The surface that this nanobody covers on its target, a DUF739 domain-containing protein from Selenomonas, is made of the N-terminal segment, an internal loop and a partly helical region toward the C-terminus.

Target sequence: MGAQFNYNKLKGRIVEKLGSQTALATQMGISAITLTQKLKGRVAFKNDEILHMSRILDIPSNDIPVYFFCNED

Starting nanobody: DVQLVESGGGLVHPGGSLRLSCAASGRTRGIAAMGWFRQAPGKDREFVAAISWSGGSTYYADSVQGRFTISRDNDKNSVYLQMNSLKPEDTAVYYCAAKVLVREYGEPIERLYWGRGTQVTVSS

Modelled complex:
């Protein structure tokens, strides 16, 4: 019934804007391991983390759902 | 597993209003967000609105901003979409969606669940 959620579009944006997930983790102030677990869907992003990442990645608020609420196949 | 049941669709004239409801049942403990998507014939499913479950932050597509309002009732595991100033372009099947953190093989994983949809038709 439910499909596994994936962050494929977000991962693409991270590479486009910062070049690596490690660079994003550094700017967010979290470990690279923690970010990897969140991007695998094993730990949910908190609302303040979504907003913080969106500022770092230059994602307008109206586009946030594309990255955090939509699956990309 | 999680089941989503939408209601409130129908036929309405341009400028009218409808209120959609979606109730989640089953393994609902891990709901992180709920929202609405829509699909018009021959088009891709598109995002309409979402609300985060714990913080209550709302997100809207540009095409509906200012006309649609999403709200929630956490006690009933339900989300609502108030649709005002409806236009023919809003005609679509509206799907409820929920992002839920569940455990599989002892490991947590986020899954996206969909309702069956409810038809909204805006026509003169």
């Amino acid at each position: 019934m439910g499909a596994q959620f994936n962050y494929n579009k977000l991962k693409g944006r991270i590479v486009e804007k910062l070049g690596s997930q490690t660079a994003l983790a550094t700017q967010m102030g979290i470990s690279a391991i923690t970010l990897t677990q969140k991007l695998k869907g094993r730990v949910a992003f908190k609302n303040d983390e979504i907003l913080h990442m969106s500022r770092i990645l230059d994602i307008p608020s109206n586009d946030i759902p594309v990255y955090f609420f939509c699956n990309e196949d | 597993d999680v089941q989503l049941v939408e209601s409130g669709g129908g036929l309405v004239h341009p400028g009218g209003s409808l209120r959609l409801s979606c109730a989640a049942s089953g393994r609902t403990r891990g709901i992180a967000a709920m929202g609405w998507f829509r699909q018009a014939p021959g088009k891709d499913r598109e995002f309409v609105a979402a609300i985060s479950w714990s913080g209550g932050s709302t997100y809207y597509a540009d095409s509906v901003q200012g006309r649609f309002t999403i709200s929630r009732d956490n006690d009933k595991n339900s989300v609502y979409l108030q649709m005002n100033s409806l236009k023919p372009e809003d005609t679509a099947v509206y799907y409820c969606a929920a992002k839920v953190l569940v455990r599989e093989y002892g490991e947590p994983i986020e899954r996206l669940y969909w309702g069956r949809g409810t038809q909204v038709t805006v026509s003169s």

Residues are numbered sequentially along each chain, not by an antibody scheme. The nanobody's CDR3 runs along target residues Met1 to Tyr7 and reaches the loop from Gly41 to Ala44. CDR1, CDR2 and the framework meet the target's Asn47 and a largely hydrophobic patch that includes Ile64, Pro65 and Phe69.

All structures and binding changes here are computed, not measured, and reflect how a prediction model rates each interface. Every mutant is made from the best design so far and compared with it.

## Mutant 1: Tyr59Leu/Ile109Leu

Predicted affinity decreases sharply. In the starting design, CDR2 residue Tyr59 hydrogen-bonds to target Asn47 and lies against Ile64, Pro65 and Phe69, while CDR3 residue Ile109 touches target Gln4 and Gly41. Leucine lacks tyrosine's ring and hydroxyl and branches differently from isoleucine. The mutant has no reliable modelled pose, and either change could be responsible.

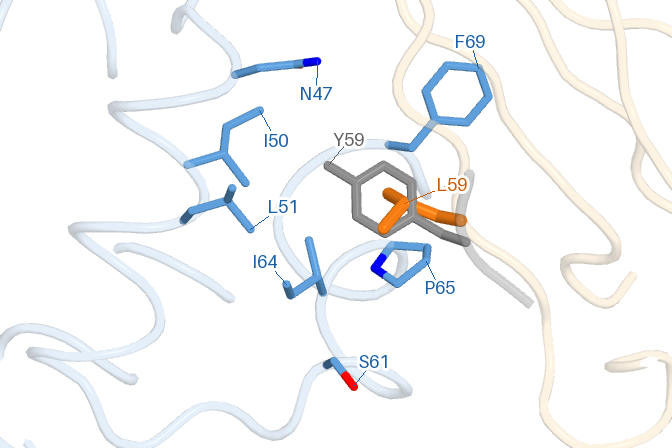
Tyr59Leu is shown near target Asn47, Ile64, Pro65 and Phe69, with the old side chain gray, the new one orange and target residues blue. Here and below, any dashes link polar atoms that lie close in one sampled model; some don't hold up in repeat predictions, and the text doesn't count them.

## Mutant 2: Ser57Asn/Tyr113Leu

Predicted affinity is essentially unchanged, so the starting design stays. In CDR2, Asn57 gives up serine's hydrogen bond to target Asn47, but the binder's Ser52 forms one, perhaps compensating. At the end of CDR3, Leu113 keeps tyrosine's contact with target Gly2 but no longer reaches Met1.

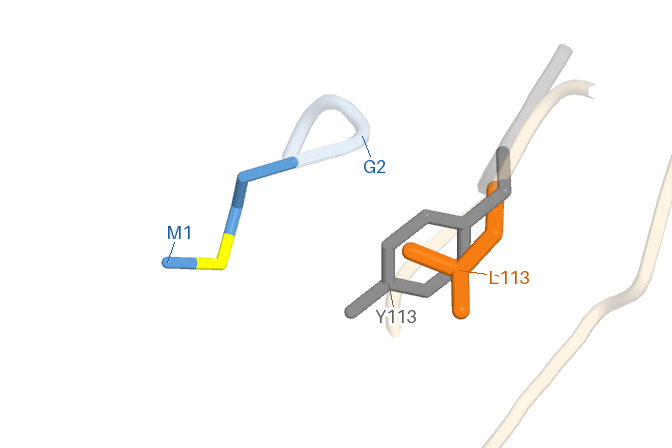
Tyr113Leu is shown with target Met1 and Gly2.

## Mutant 3: Ala32Leu

This mutant is a much poorer predicted binder. Ala32, in CDR1, has no consistent contact with the target, and the leucine variant cannot be placed with confidence. The extra bulk may be hard to accommodate in this background, but the contacts offer no explanation.

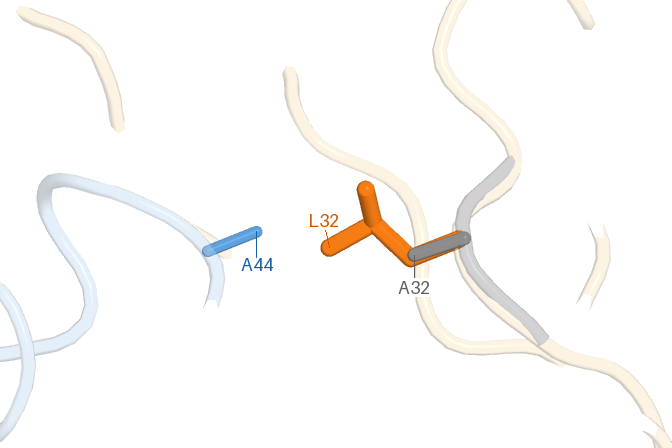
Ala32Leu, overlaid on the earlier pose, is shown near target Ala44.

## Mutant 4: Glu110Gly/Tyr113Lys

The pair is computed to be strongly unfavorable, and no dependable pose emerges. CDR3 residue Glu110 pairs its backbone with those of target Phe5 and Gly41 and hydrogen-bonds to Tyr7. Glycine removes the side chain and may loosen the loop, while Lys113 replaces the ring beside target Met1 with a charge. The two effects cannot be separated.

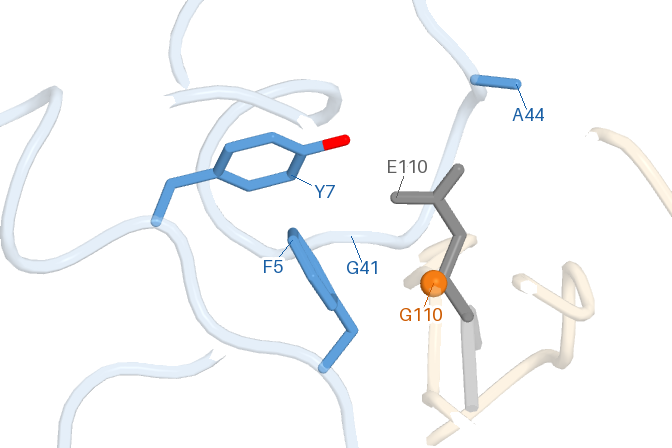
Glu110Gly, overlaid on the earlier pose, is shown among target Phe5, Tyr7, Gly41 and Ala44.

## Mutant 5: Tyr113Phe

This mutation is predicted to stabilize the complex and is carried forward. Phenylalanine touches target Met1 and Gly2 just as tyrosine does, suggesting that the hydroxyl is dispensable. Elsewhere, binder Phe47 gains contact with target Cys70 and binder Ser52 bonds to target Asn47, while some CDR3 packing is lost. The benefit may come from this resettling of the interface.

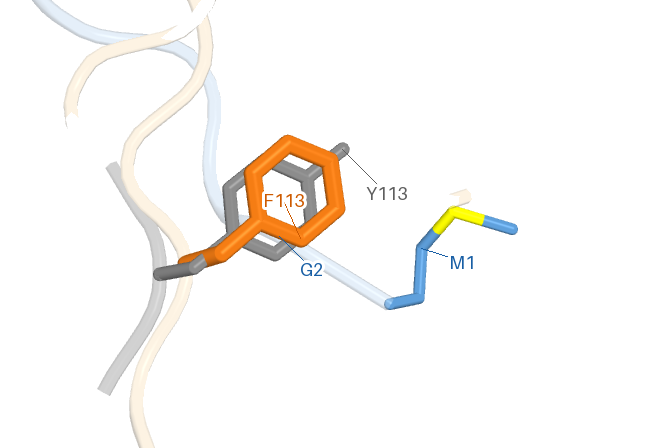
Tyr113Phe is shown with target Met1 and Gly2.

## Mutant 6: Tyr59Gln/Arg111Asn

The mutant comes out far behind in the prediction, with its position on the target uncertain. Glutamine puts a polar amide where Tyr59 covers target Ile64, Pro65 and Phe69. In CDR3, asparagine is much shorter than Arg111, which hydrogen-bonds to the backbone of target Gly2 and lies along Ala3 and Gln4. Both sites may suffer.

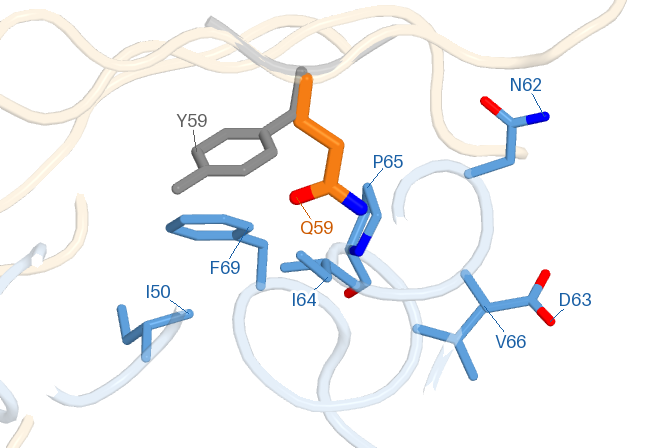
Tyr59Gln, overlaid on the earlier pose, is shown near target Ile64, Pro65 and Phe69.

## Mutant 7: Leu101Asn/Pro108Phe

Predicted affinity decreases greatly. Both original CDR3 residues only graze target Gly41 and Arg42, so lost contacts hardly explain why the model finds no convincing pose. Proline restricts the backbone and leucine can pack within a loop, so the pair may help to shape CDR3.

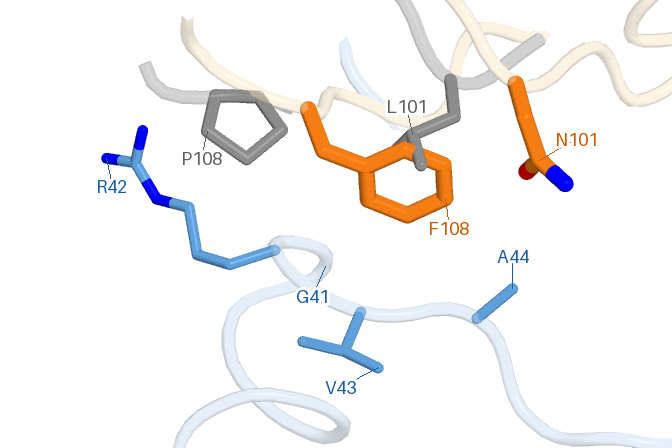
Leu101Asn and Pro108Phe are shown beside target Gly41 to Ala44.

## Mutant 8: Tyr59Asn/Lys99Val

These mutations are predicted to destabilize the complex severely, leaving no trustworthy pose. Lys99, in CDR3, lies against target Phe5 and hydrogen-bonds to Tyr7 and the backbone of Phe68. Valine has neither its reach nor its amino group. Asn59 also removes the ring from the target's hydrophobic patch, so the loss cannot be assigned to one site.

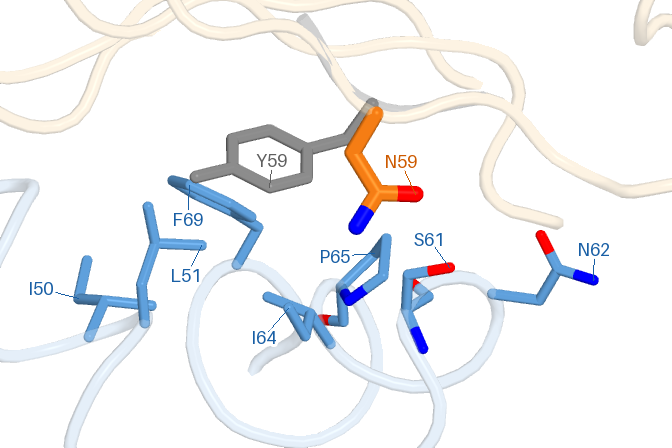
Tyr59Asn, overlaid on the earlier pose, is shown near target Ile64, Pro65 and Phe69.

## Mutant 9: Arg111Asn/Phe113Asn

The result is a far poorer predicted binder. Asn111 keeps contact with target Ala3 but loses the hydrogen bond to Gly2 and the packing against Gln4. Asn113 touches target Gly2 but not Met1. Two short polar side chains probably cover too little of the target's N-terminus.

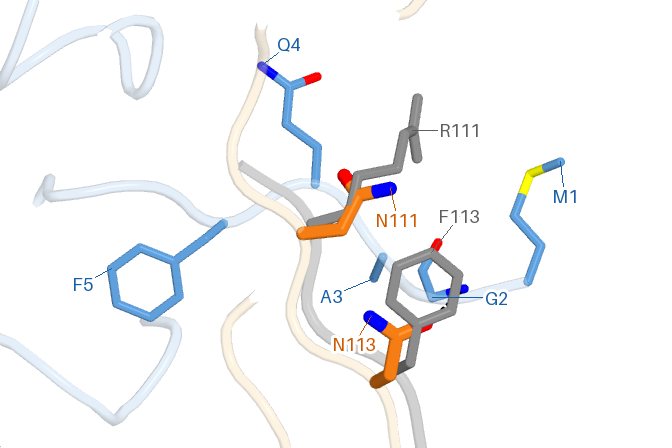
Arg111Asn and Phe113Asn are shown along target Met1 to Phe5.

## Mutant 10: Ser57Pro/Arg111His

This combination is computed to be unfavorable. Pro57 touches target Asn47 but cannot donate serine's hydrogen bond. His111 still lies against target Ala3 and Gln4, yet loses the bond to Gly2. Binder Phe47 and Ile109 also lose contact with target Cys70 and Gly41, respectively. Any of these losses could contribute.

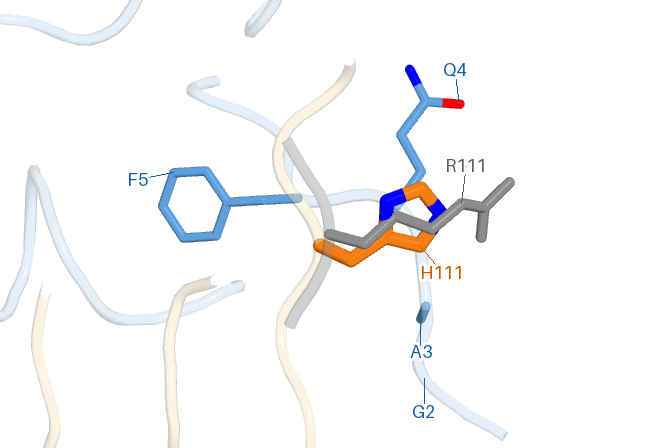
Arg111His is shown along target Gly2 to Phe5.

## Mutant 11: Glu110Asn

With this single change, predicted affinity decreases steeply and the pose becomes unreliable. Asparagine could in principle keep the backbone bonds to target Phe5 and Gly41, but it is shorter than glutamate and uncharged. The side chain itself therefore appears to matter, plausibly through a carboxylate that reaches target Tyr7.

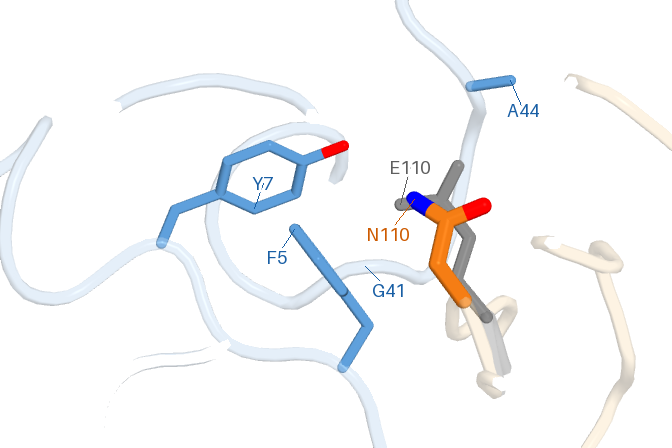
Glu110Asn, overlaid on the earlier pose, is shown among target Phe5, Tyr7, Gly41 and Ala44.

## Mutant 12: Lys99Leu/Pro108Ser

This mutant falls far behind in the prediction and has no well-defined pose. Leucine might mimic lysine's packing against target Phe5, but its side chain cannot bond to Tyr7 or the Phe68 backbone. Ser108 may also make CDR3 more flexible, and either change could account for the result.

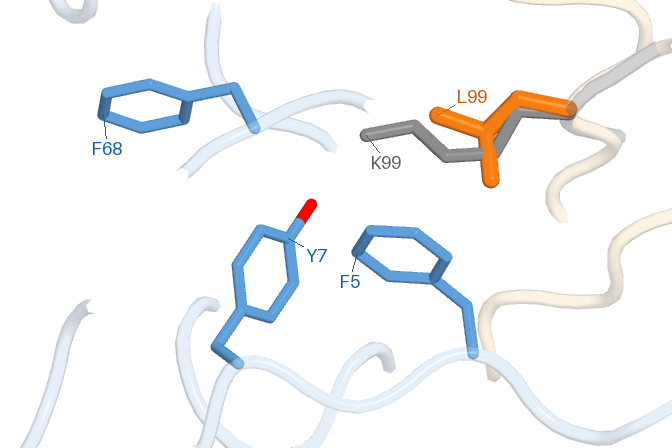
Lys99Leu, overlaid on the earlier pose, is shown with target Phe5, Tyr7 and Phe68.

## Mutant 13: Ala33Met/Leu112Met

The pair is computed to be strongly favorable, and both mutations are kept. Met33, in CDR1, meets target Phe69 as alanine does, but with a longer side chain. Met112, in CDR3, preserves the backbone bond to target Ala3 and the packing against Phe5, and now reaches Phe69 too, as does binder Ala97. Framework Gln65 takes over from Asp62 in bonding to target Asn62. Flexible methionines fit well around aromatic rings, so fuller enclosure of Phe69 is a likely cause, though neither mutation is tested alone.

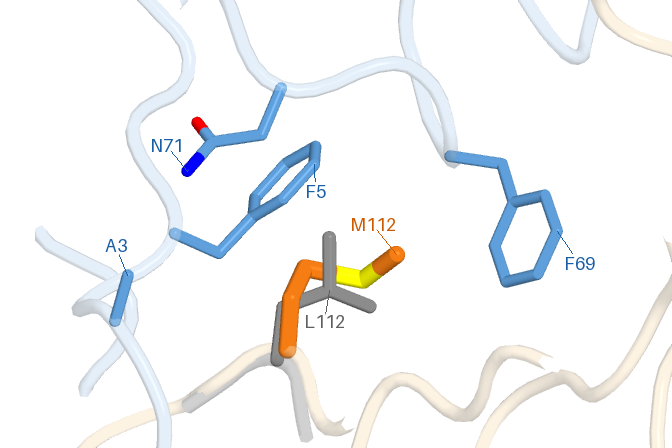
Leu112Met is shown with target Ala3, Phe5, Phe69 and Asn71.

## Mutant 14: Ser57Arg

The mutation is computed to be about neutral and is not kept. Arg57 lies against target Leu51 instead of bonding to Asn47. Binder Ser52 also loses its bond to that asparagine, while the backbone of binder Ser54 gains one. This edge of the interface seems able to exchange contacts at little cost.

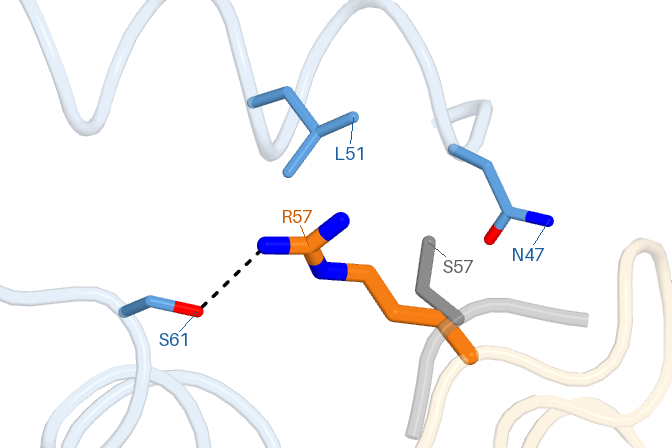
Ser57Arg is shown with target Asn47, Leu51 and Ser61.

## Mutant 15: Ala32Leu/Tyr105Asp

This mutant is a better predicted binder and becomes the best design so far. Leu32 adds a hydrophobic contact with target Ala44, whereas CDR3 position 105 has no consistent target contact before or after. Recall that Ala32Leu alone is strongly unfavorable in the prediction for mutant 3. Its effect appears to depend on context, supplied either by Asp105 or by the mutations retained since then.

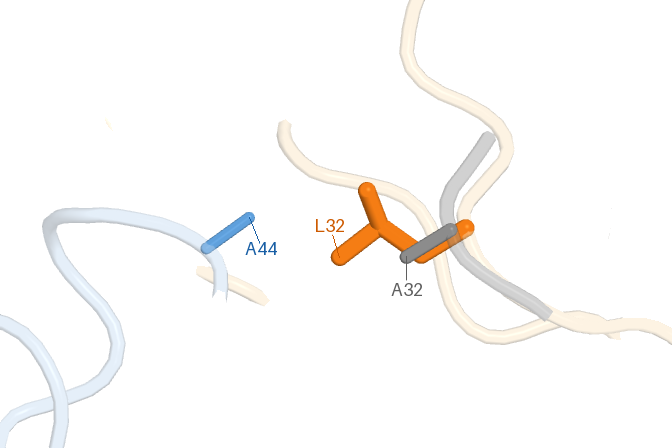
Ala32Leu is shown with target Ala44.

## Mutant 16: Arg111Gly/Met112Ile

Predicted affinity decreases. Gly111 loses the hydrogen bond to target Gly2 and only brushes Ala3 to Phe5. Ile112 keeps the backbone bond to target Ala3 and the contact with Phe69, but packs against Ala3 in place of Phe5. Both changes plausibly reduce coverage of the target's N-terminal segment.

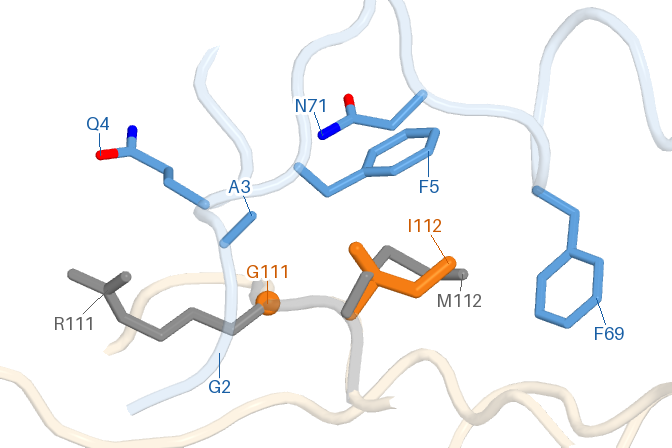
Arg111Gly and Met112Ile are shown with target Gly2 to Phe5 and Phe69.

## Mutant 17: Tyr59Leu/Glu110Leu

The mutations are predicted to destabilize the complex heavily, and the model settles on no credible pose. Leu59 removes the ring lying against target Ile64 and Pro65, and the Leu110 side chain cannot hydrogen-bond to target Tyr7. The latter fits mutant 11, although both changes may contribute.

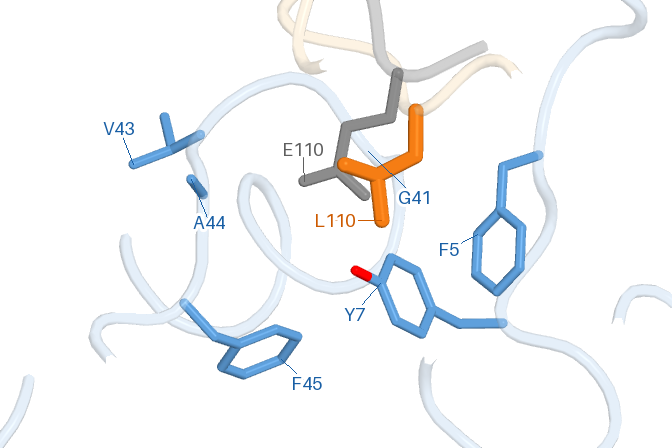
Glu110Leu, overlaid on the earlier pose, is shown among target Phe5, Tyr7, Gly41 and Ala44.

## What the target wants from a binder

The best design overall is mutant 15, which carries Ala32Leu/Ala33Met/Tyr105Asp/Leu112Met/Tyr113Phe. It is a far better predicted binder than the starting nanobody, and its interface is modelled with confidence.

Final sequence: DVQLVESGGGLVHPGGSLRLSCAASGRTRGILMMGWFRQAPGKDREFVAAISWSGGSTYYADSVQGRFTISRDNDKNSVYLQMNSLKPEDTAVYYCAAKVLVREDGEPIERMFWGRGTQVTVSS

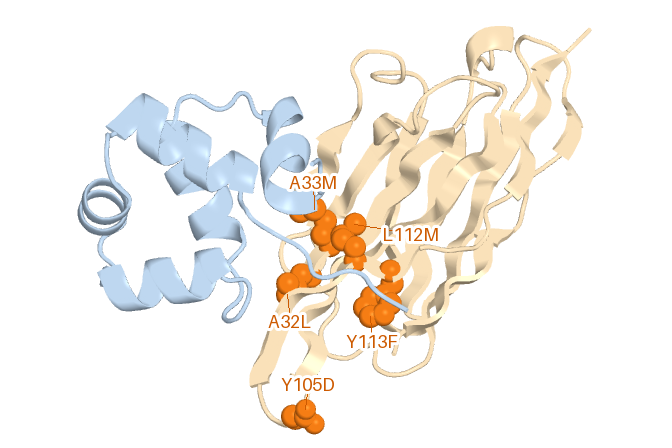
The final complex is shown with the target pale blue, the binder pale orange and the side chains that differ from the start as orange spheres.

The predictions favor a hydrophobic enclosure for target Phe69, built from binder Met33 and Met112 together with Phe37, Phe47, Ala50 and Ala97. They also favor a CDR3 that pairs its backbone with the target's N-terminal segment and supplies long, charged side chains: Glu110 to target Tyr7, Lys99 to Tyr7 and the Phe68 backbone, and Arg111 to the Gly2 backbone. Aromatic rings suit binder position 59, over target Ile64 and Pro65, and position 113, where phenylalanine is preferred to tyrosine. Position 57 tolerates some variety, and leucine at 32 is favored only in the later design.

The predictions argue most directly against replacing Glu110, the one residue of this charged group changed on its own. They also disfavor shortening Lys99 or Arg111, removing the ring of Tyr59 and replacing Pro108, although each of these lessons rests on double mutants.